Scientist: The binder covers a patch of β-strands and neighbouring loops on the protein GrpE from Candidatus Thermoplasmatota, where valines and isoleucines lie among polar and acidic side chains. The binder is a nanobody, numbered sequentially along its chain rather than by an antibody scheme.

The target sequence is MTVDNQSKTEKKKKDVSSQKTKIDEKIEKLVKENKELKEELKNSKDRLLRSLADFQNYQKRMQKELQHIEEETKIRYLNEIIDIYELLKKAYEDKNPKQALELIIRNIESLLKNNNITYIDCIGKPFDHNLHHAVTAISVDGYEDNTVVDEIKKGYMIGEKLLRPSQVVVAKKKKK

The starting nanobody is EVQLVESGGGLVQAGGSLRLSCVASGIIVSLSWMAWYRQPPGNERDWVATIGNHRIYYADSVKGRFTVSRDNAKNTLYLQMNSLEPEDTATYYCWDANRNIWGQGTLVTVSS

Computed backbone of the complex, before any changes:
Amino acid sequence: MTVDNQSKTEKKKKDVSSQKTKIDEKIEKLVKENKELKEELKNSKDRLLRSLADFQNYQKRMQKELQHIEEETKIRYLNEIIDIYELLKKAYEDKNPKQALELIIRNIESLLKNNNITYIDCIGKPFDHNLHHAVTAISVDGYEDNTVVDEIKKGYMIGEKLLRPSQVVVAKKKKK
Amino acid sequence: EVQLVESGGGLVQAGGSLRLSCVASGIIVSLSWMAWYRQPPGNERDWVATIGNHRIYYADSVKGRFTVSRDNAKNTLYLQMNSLEPEDTATYYCWDANRNIWGQGTLVTVSS
């Protein structure tokens, strides 16, 4: 009986040791995978944080670049306006002011043409919400309802885009 | 900067006449599109007349009775109102269409 108990005890120890070895191998594999996944996660978070920082730096530089372009554009057009102002002052004092004014008008027309700015021809045409702003309406013979009768302020296109609408007087039929 | 000041309103009997003035500063009346509007008591603002460059337009209700004119030396727009009727009772406003600027108005009351 004592020998059988010792033999059973050794066989149980060997079987438990073999099962423990399999469990230990699975645990080591899972611990290794967990450690690798944690490291991958850390590396991925670090790359994300660097990308976010780089993007924020790009945004900051882009905002500064836009501000610089806006200011440079503003200064360029303000200088052109000042040049026109100085020419107008000289024309006011000129002994032939009509000829001087004609030259200034031609210079401004060239500036508009070089920037693809074109006049909107609106008199006699139907009112168009996309091109015109009706400022007032009148009752006048010879026009259909909602026809542009007169032009208060010229409208312009820049390329195919509306720069500003024509401000117009429209015909309205009497309602009485 | 830009200012329009109407004057010349008052009480007048039917059949009478008034001349309204609109003195402008900060704009040049002769180079502007300008108008007279009127607001009868308790009603919306009605168009009376418009002047721009070489053209003058009148509302049908005032044609032949009202005349718009300008004095370039005084930078002033006028409305001469003749043959006034009680229906002409309103606050009259001067308006600069180019800048969308209104005066404060002058009251005209026409009694029967």

How does it sit on that patch?

Colleague: Every structure and binding effect here is a computed prediction, not a measurement. The CDR loops meet the target's V135, I138, V149, D150 and I152. From the nanobody's framework, Y37 hydrogen-bonds to target T136 and W47 rests on target I138. This design is the current lead until a mutant outranks it.

Scientist: Take W33I+Y57M. W33, in CDR1, packs against the target's D150 and I152. Y57, in CDR2, lies on target I138 and V149 and hydrogen-bonds to D150. Does this mutant bind better?

Colleague: No, it is predicted to bind far worse, with no reliable placement on the target. Both aromatic rings go, along with the hydroxyl that reaches D150. That plausibly costs packing and polar contact, though the two changes can't be separated.

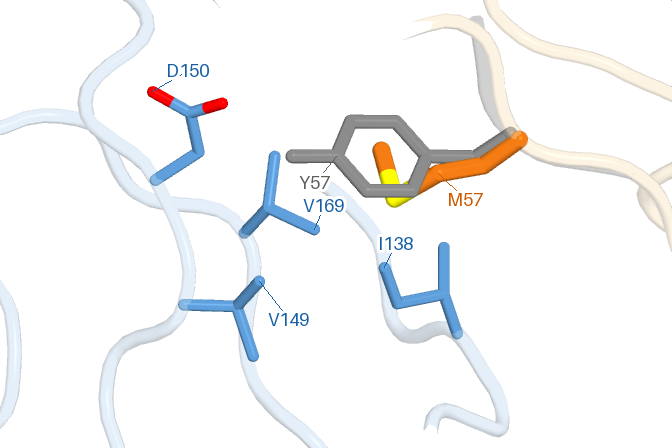
Y57M laid onto the earlier pose, with the old side chain gray, the new one orange, and target I138, V149, D150 and V169 blue. Here and below, any dashes link polar atoms that lie close in one sampled model; the text counts only contacts that most of the models share.

Scientist: In CDR3, W95 packs on target V135 and A97 on target I152. I claim W95T+A97S binds about as well as the current lead. True or false?

Colleague: False; predicted binding is weaker, and the pose is uncertain. Small hydroxyl-bearing side chains probably make poor partners for those hydrophobic target residues.

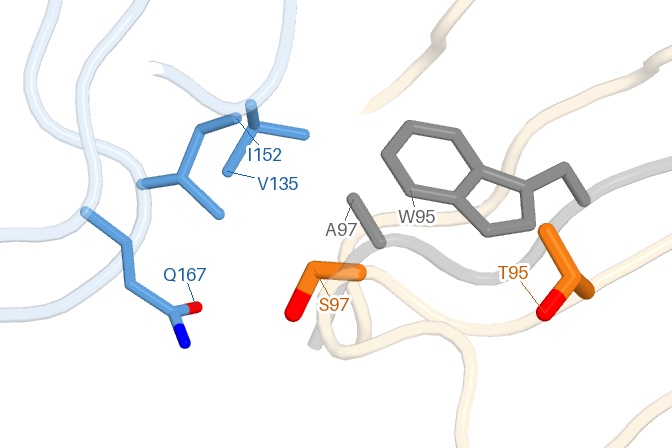
W95T+A97S beside target V135, I152 and Q167.

Scientist: W33E+Y57H+A97S replaces the residues covering target I138, V149, D150 and I152. Describe its binding against the current lead.

Colleague: It is modelled as far weaker, without a dependable pose. A glutamate near the target's D150 could be repelled, and all three changes add polarity, so no single one takes the blame.

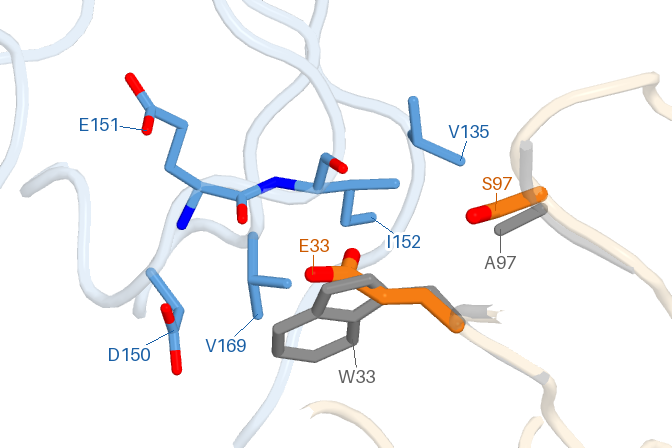
W33E and A97S laid onto the earlier pose, near target V135, D150, I152 and V169.

Scientist: R55, in CDR2, forms a salt bridge with target D150. What's R55M likely to do to binding?

Colleague: Likely diminish it greatly; no convincing complex emerges. Methionine keeps much of the length but lacks the charge, which suggests this design relies on a positive partner for D150.

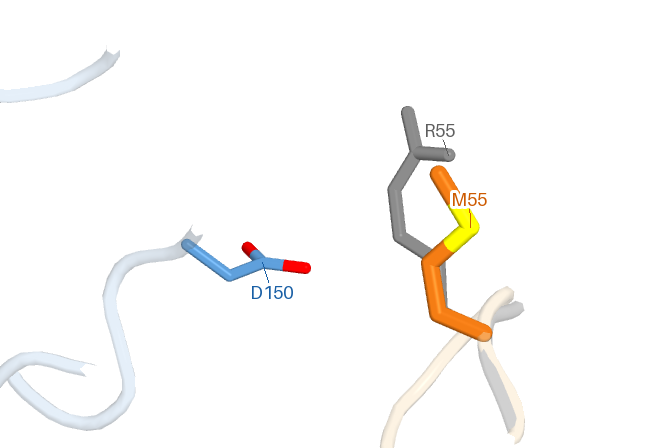
R55M laid onto the earlier pose beside target D150.

Scientist: Next is Y57R+W95Y+N98V. Y57 contacts target I138, V149 and D150, W95 covers V135, and N98, in CDR3, only grazes I152 and K153. Does binding improve?

Colleague: Yes, predicted binding goes up, and this becomes the current lead. V98 packs on target I152, while R57 and Y95 touch their neighbours only lightly. W33 trades packing on D150 for a hydrogen bond to it and gains contact with target T136. The nanobody's N53 also bonds to D150. The gain may come from this wider rearrangement, and can't be assigned to one change.

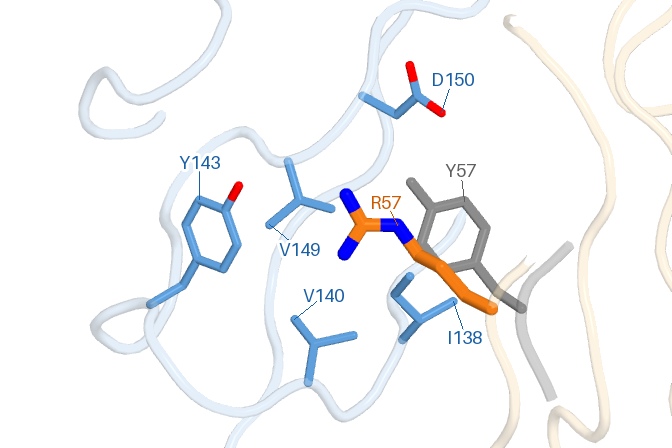
Y57R among target I138, V140, Y143, V149 and D150.

Scientist: W33 now packs on target T136, I152 and V169 and bonds to D150. N53, in CDR2, bonds to D150 and the backbone of E151, while R55 just brushes V149. Is it true that W33F+N53E+R55V roughly matches the current lead?

Colleague: False; it is computed to bind far worse and finds no settled pose. It removes hydrogen-bond donors and a positive charge near D150 while adding an acid, which probably suits that acidic spot badly.

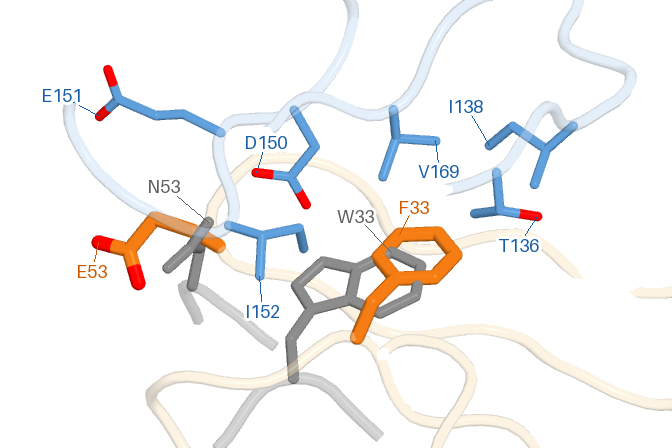
W33F and N53E near target T136, D150, E151, I152 and V169.

Scientist: Then take W33F alone, replacing the ring that packs there and bonds to D150. How does it compare?

Colleague: Predicted binding is much weaker, again with no trustworthy pose. Phenylalanine is smaller and lacks the indole NH, so this lead's arrangement may depend on that bulk or that hydrogen bond.

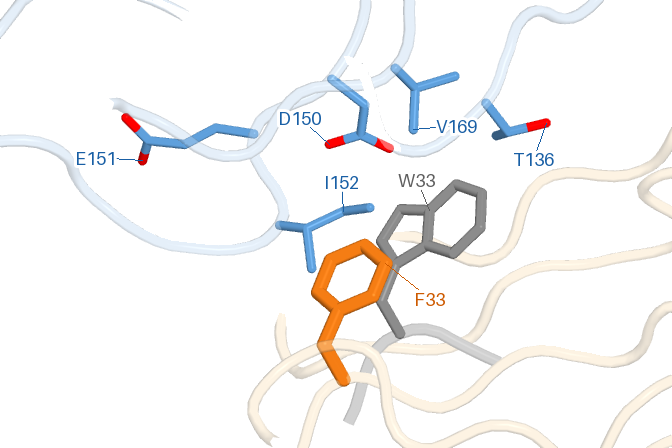
W33F near target T136, D150, I152 and V169.

Scientist: R57 skims target I138, V140, Y143 and V149, and V98 packs on I152. What should R57Y+V98N do?

Colleague: Likely diminish binding. Y57 recovers its starting contacts, but N98 hardly reaches I152 and Q167. W33 goes back to packing on D150 and leaves T136, and both it and N53 lose their bonds to D150. Only Y95 separates this mutant from the start, so the earlier gain seems to need R57, V98 or both.

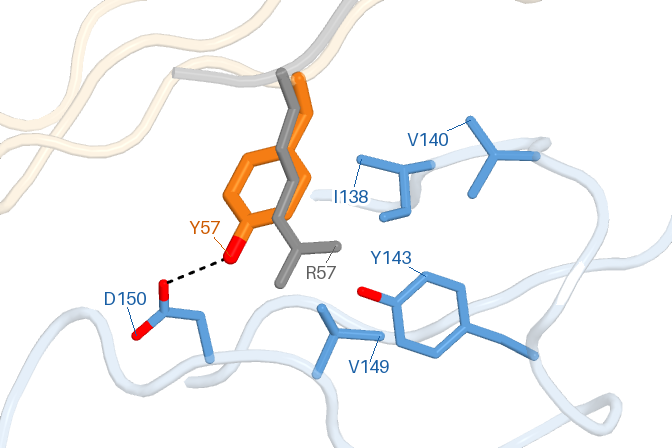
R57Y among target I138, V140, Y143, V149 and D150.

Scientist: N53 bonds to target D150 and E151, R57 makes its light contacts, and A97 sits against I152. Does N53M+R57N+A97K raise binding?

Colleague: No, predicted binding falls sharply and the placement is unreliable. Methionine can't replace the amide's hydrogen bonds, and lysine may crowd I152, but the changes are confounded.

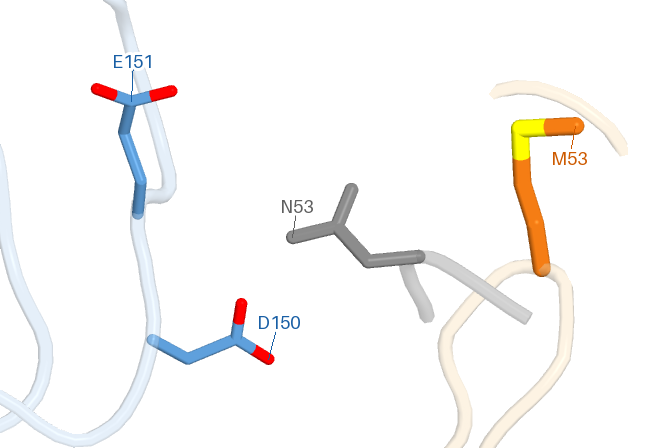
N53M laid onto the earlier pose beside target D150 and E151.

Scientist: R57Y+V98A replaces the arginine skimming the I138 area and the valine on I152. It binds about like the current lead: true or false?

Colleague: False; it is predicted to be far worse, with no credible pose. The same tyrosine fares less badly with N98, so alanine probably offers too little, having neither valine's bulk nor asparagine's polar group.

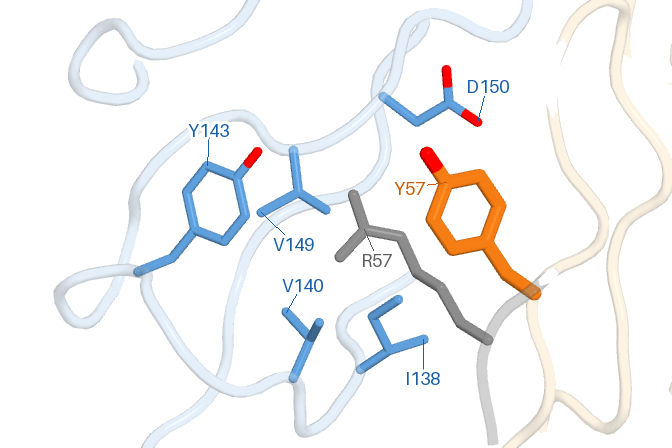
R57Y near target I138, V140, Y143, V149 and D150.

Scientist: W33 still packs on target T136, I152 and V169 and bonds to D150, and V98 rests on I152. Describe how W33F+V98N compares.

Colleague: It is predicted to bind more tightly and becomes the current lead. F33 packs on D150, I152 and V169, and N98 hydrogen-bonds to the backbone of I152. N53 loses its bonds, but R57 now lies against D150 and bonds to the backbone of target V149. W33F alone scores far worse, so N98 makes the difference in that background, perhaps by anchoring a pose in which R57 takes over at D150.

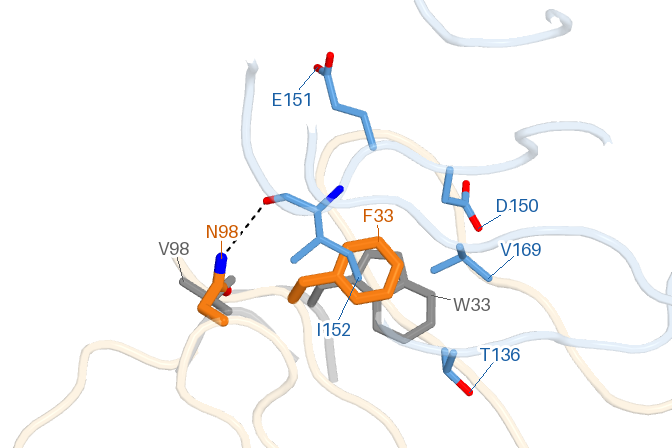
W33F and V98N, with target T136, D150, I152 and V169.

Scientist: In CDR2, T50 scarcely touches target D150, and N53 now has no lasting contact. What's the likely effect of T50K+N53D?

Colleague: A large predicted loss, with no stable placement. The old contacts don't explain it. Lysine might crowd the interface, or aspartate might be repelled by the target's D150 and E151.

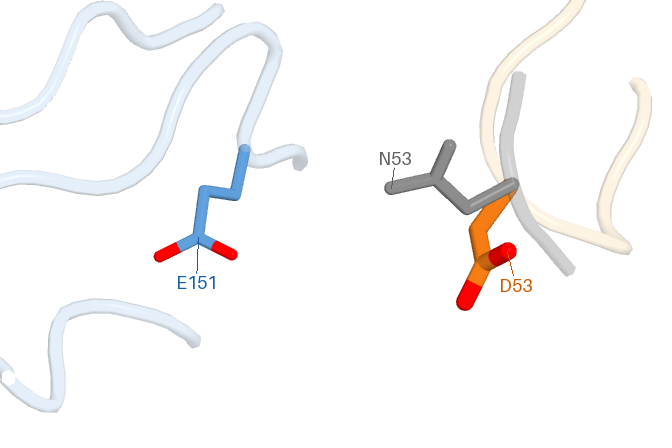
N53D laid onto the earlier pose beside target E151.

Scientist: Y95 makes only glancing contact with target V135. Does Y95W strengthen binding?

Colleague: Yes, predicted binding rises, and this is now the current lead. W95 packs on both V135 and T136. As the only change, it earns the credit, probably because the larger ring covers surface that tyrosine barely reaches.

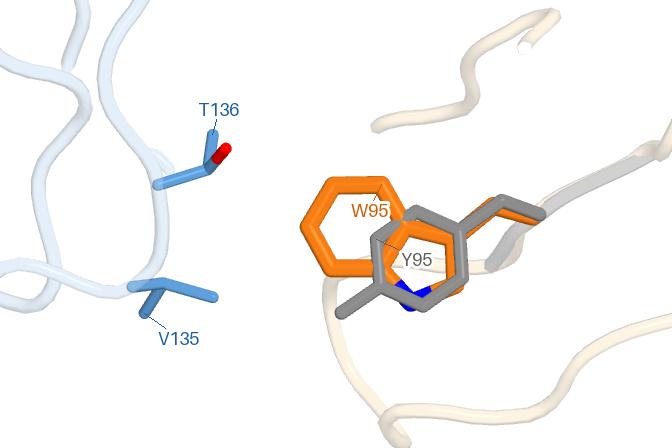
Y95W beside target V135 and T136.

Scientist: F33 packs on target D150, I152 and V169. R57 bonds to the V149 backbone and lies against D150, forming a salt bridge. R99, in CDR3, has no steady contact. Suppose I claim F33W+R57Y+R99E binds about equally.

Colleague: False; it is computed to bind far worse. W33 keeps that packing and bonds to D150, Y57 lies on I138 and V140, and E99 finds no lasting partner. R57's salt bridge and backbone bond are gone, as is N98's bond to I152. Those losses may outweigh the new contacts, and the added negative charge could contribute.

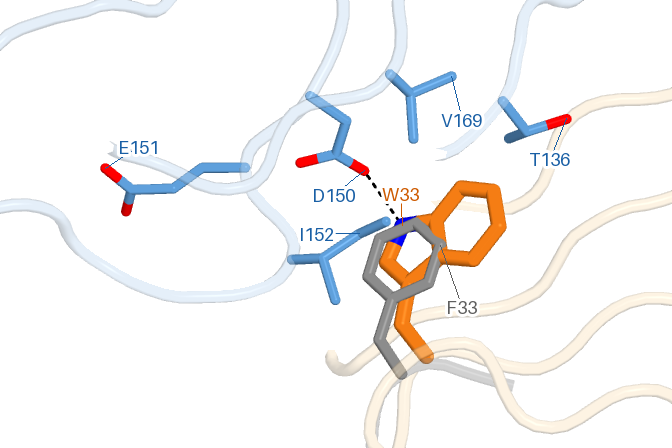
F33W near target T136, D150, I152 and V169.

Scientist: How does F33I compare, replacing only the ring on D150, I152 and V169?

Colleague: It is much weaker in the prediction, with no clear pose. Isoleucine is hydrophobic too, so the flat ring's shape and reach probably matter here.

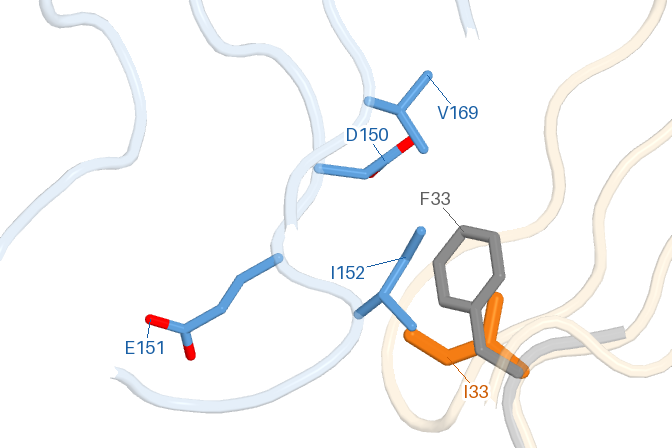
F33I laid onto the earlier pose near target D150, I152 and V169.

Scientist: F33T+R57F replaces that ring and the arginine holding D150 and the V149 backbone. What's it likely to do?

Colleague: Likely diminish binding. T33 packs only on I152, and F57 rests on I138, V140 and V149 without arginine's polar bonds. N53 bonds to the E151 backbone and R55 to target Y143, which may partly cushion the loss.

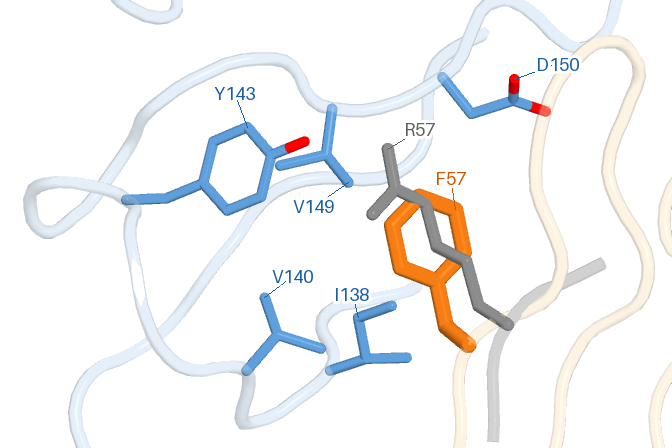
R57F among target I138, V140, Y143, V149 and D150.

Scientist: N98 hydrogen-bonds to the backbone of target I152. Does N98K bind better?

Colleague: No, it is predicted to bind far worse. K98 lies against target K153 instead. Losing the backbone bond and bringing like charges together are both plausible costs.

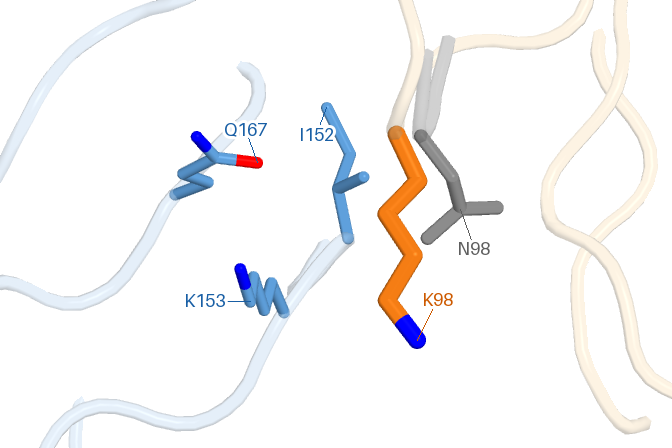
N98K near target I152, K153 and Q167.

Scientist: F33R replaces the ring packed on D150, I152 and V169. It about equals the current lead: true or false?

Colleague: False; predicted binding is far weaker, and the pose is unresolved. Arginine might pair with D150, but R57 already does, and a charged group probably sits poorly against I152 and V169.

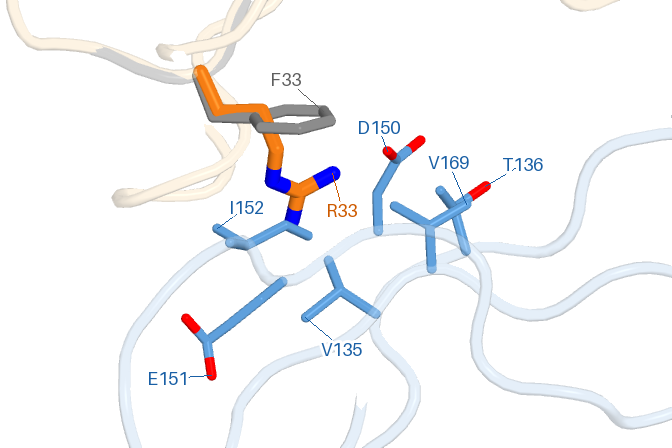
F33R laid onto the earlier pose near target D150, I152 and V169.

Scientist: Which design comes out best overall?

Colleague: The lead reached with Y95W. Positions 95 and 98 have returned to their starting residues, so it is simply the start with W33F+Y57R. It is predicted to bind far better than the start, with moderate confidence in the interface.

Its sequence is EVQLVESGGGLVQAGGSLRLSCVASGIIVSLSFMAWYRQPPGNERDWVATIGNHRIRYADSVKGRFTVSRDNAKNTLYLQMNSLEPEDTATYYCWDANRNIWGQGTLVTVSS

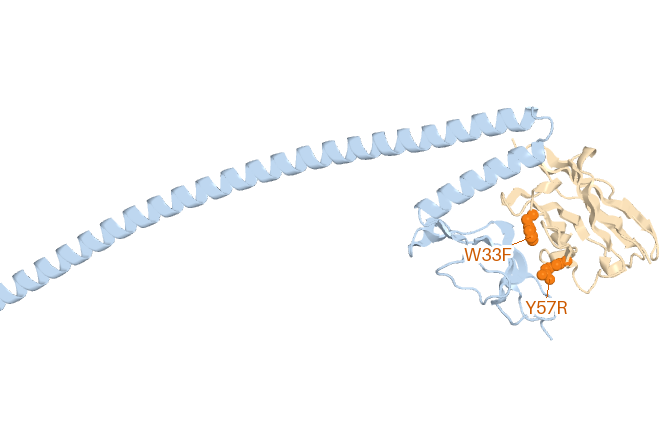
The final complex, with the target pale blue, the binder pale orange and side chains that differ from the start as orange spheres.

Scientist: So what does this target want from a binder?

Colleague: The predictions favor hydrophobic cover with well-placed polar anchors. They favor an aromatic ring at binder position 33 over target D150, I152 and V169, with phenylalanine preferred when R57 and N98 accompany it. Tryptophan at 95 covers V135 and T136. Arginine at 57 pairs with D150 and bonds to the V149 backbone, while asparagine at 98 bonds to the I152 backbone, next to a small A97 packed on that residue.

The framework contributes too, though no mutant tests it: Y37 bonds to target T136, W47 packs on I138 and V140, and D60 pairs with target K174 despite lying near the like-charged D141.

The predictions disfavor small, branched or charged side chains at 33, lysine at 98, and leaving D150 without a positive or hydrogen-bonding partner. Added acids near D150 and E151 also look unfavorable, though they appear only in combinations. Changes are best judged in context, since the same W33F is predicted to hurt beside V98 and belongs to the best design beside N98.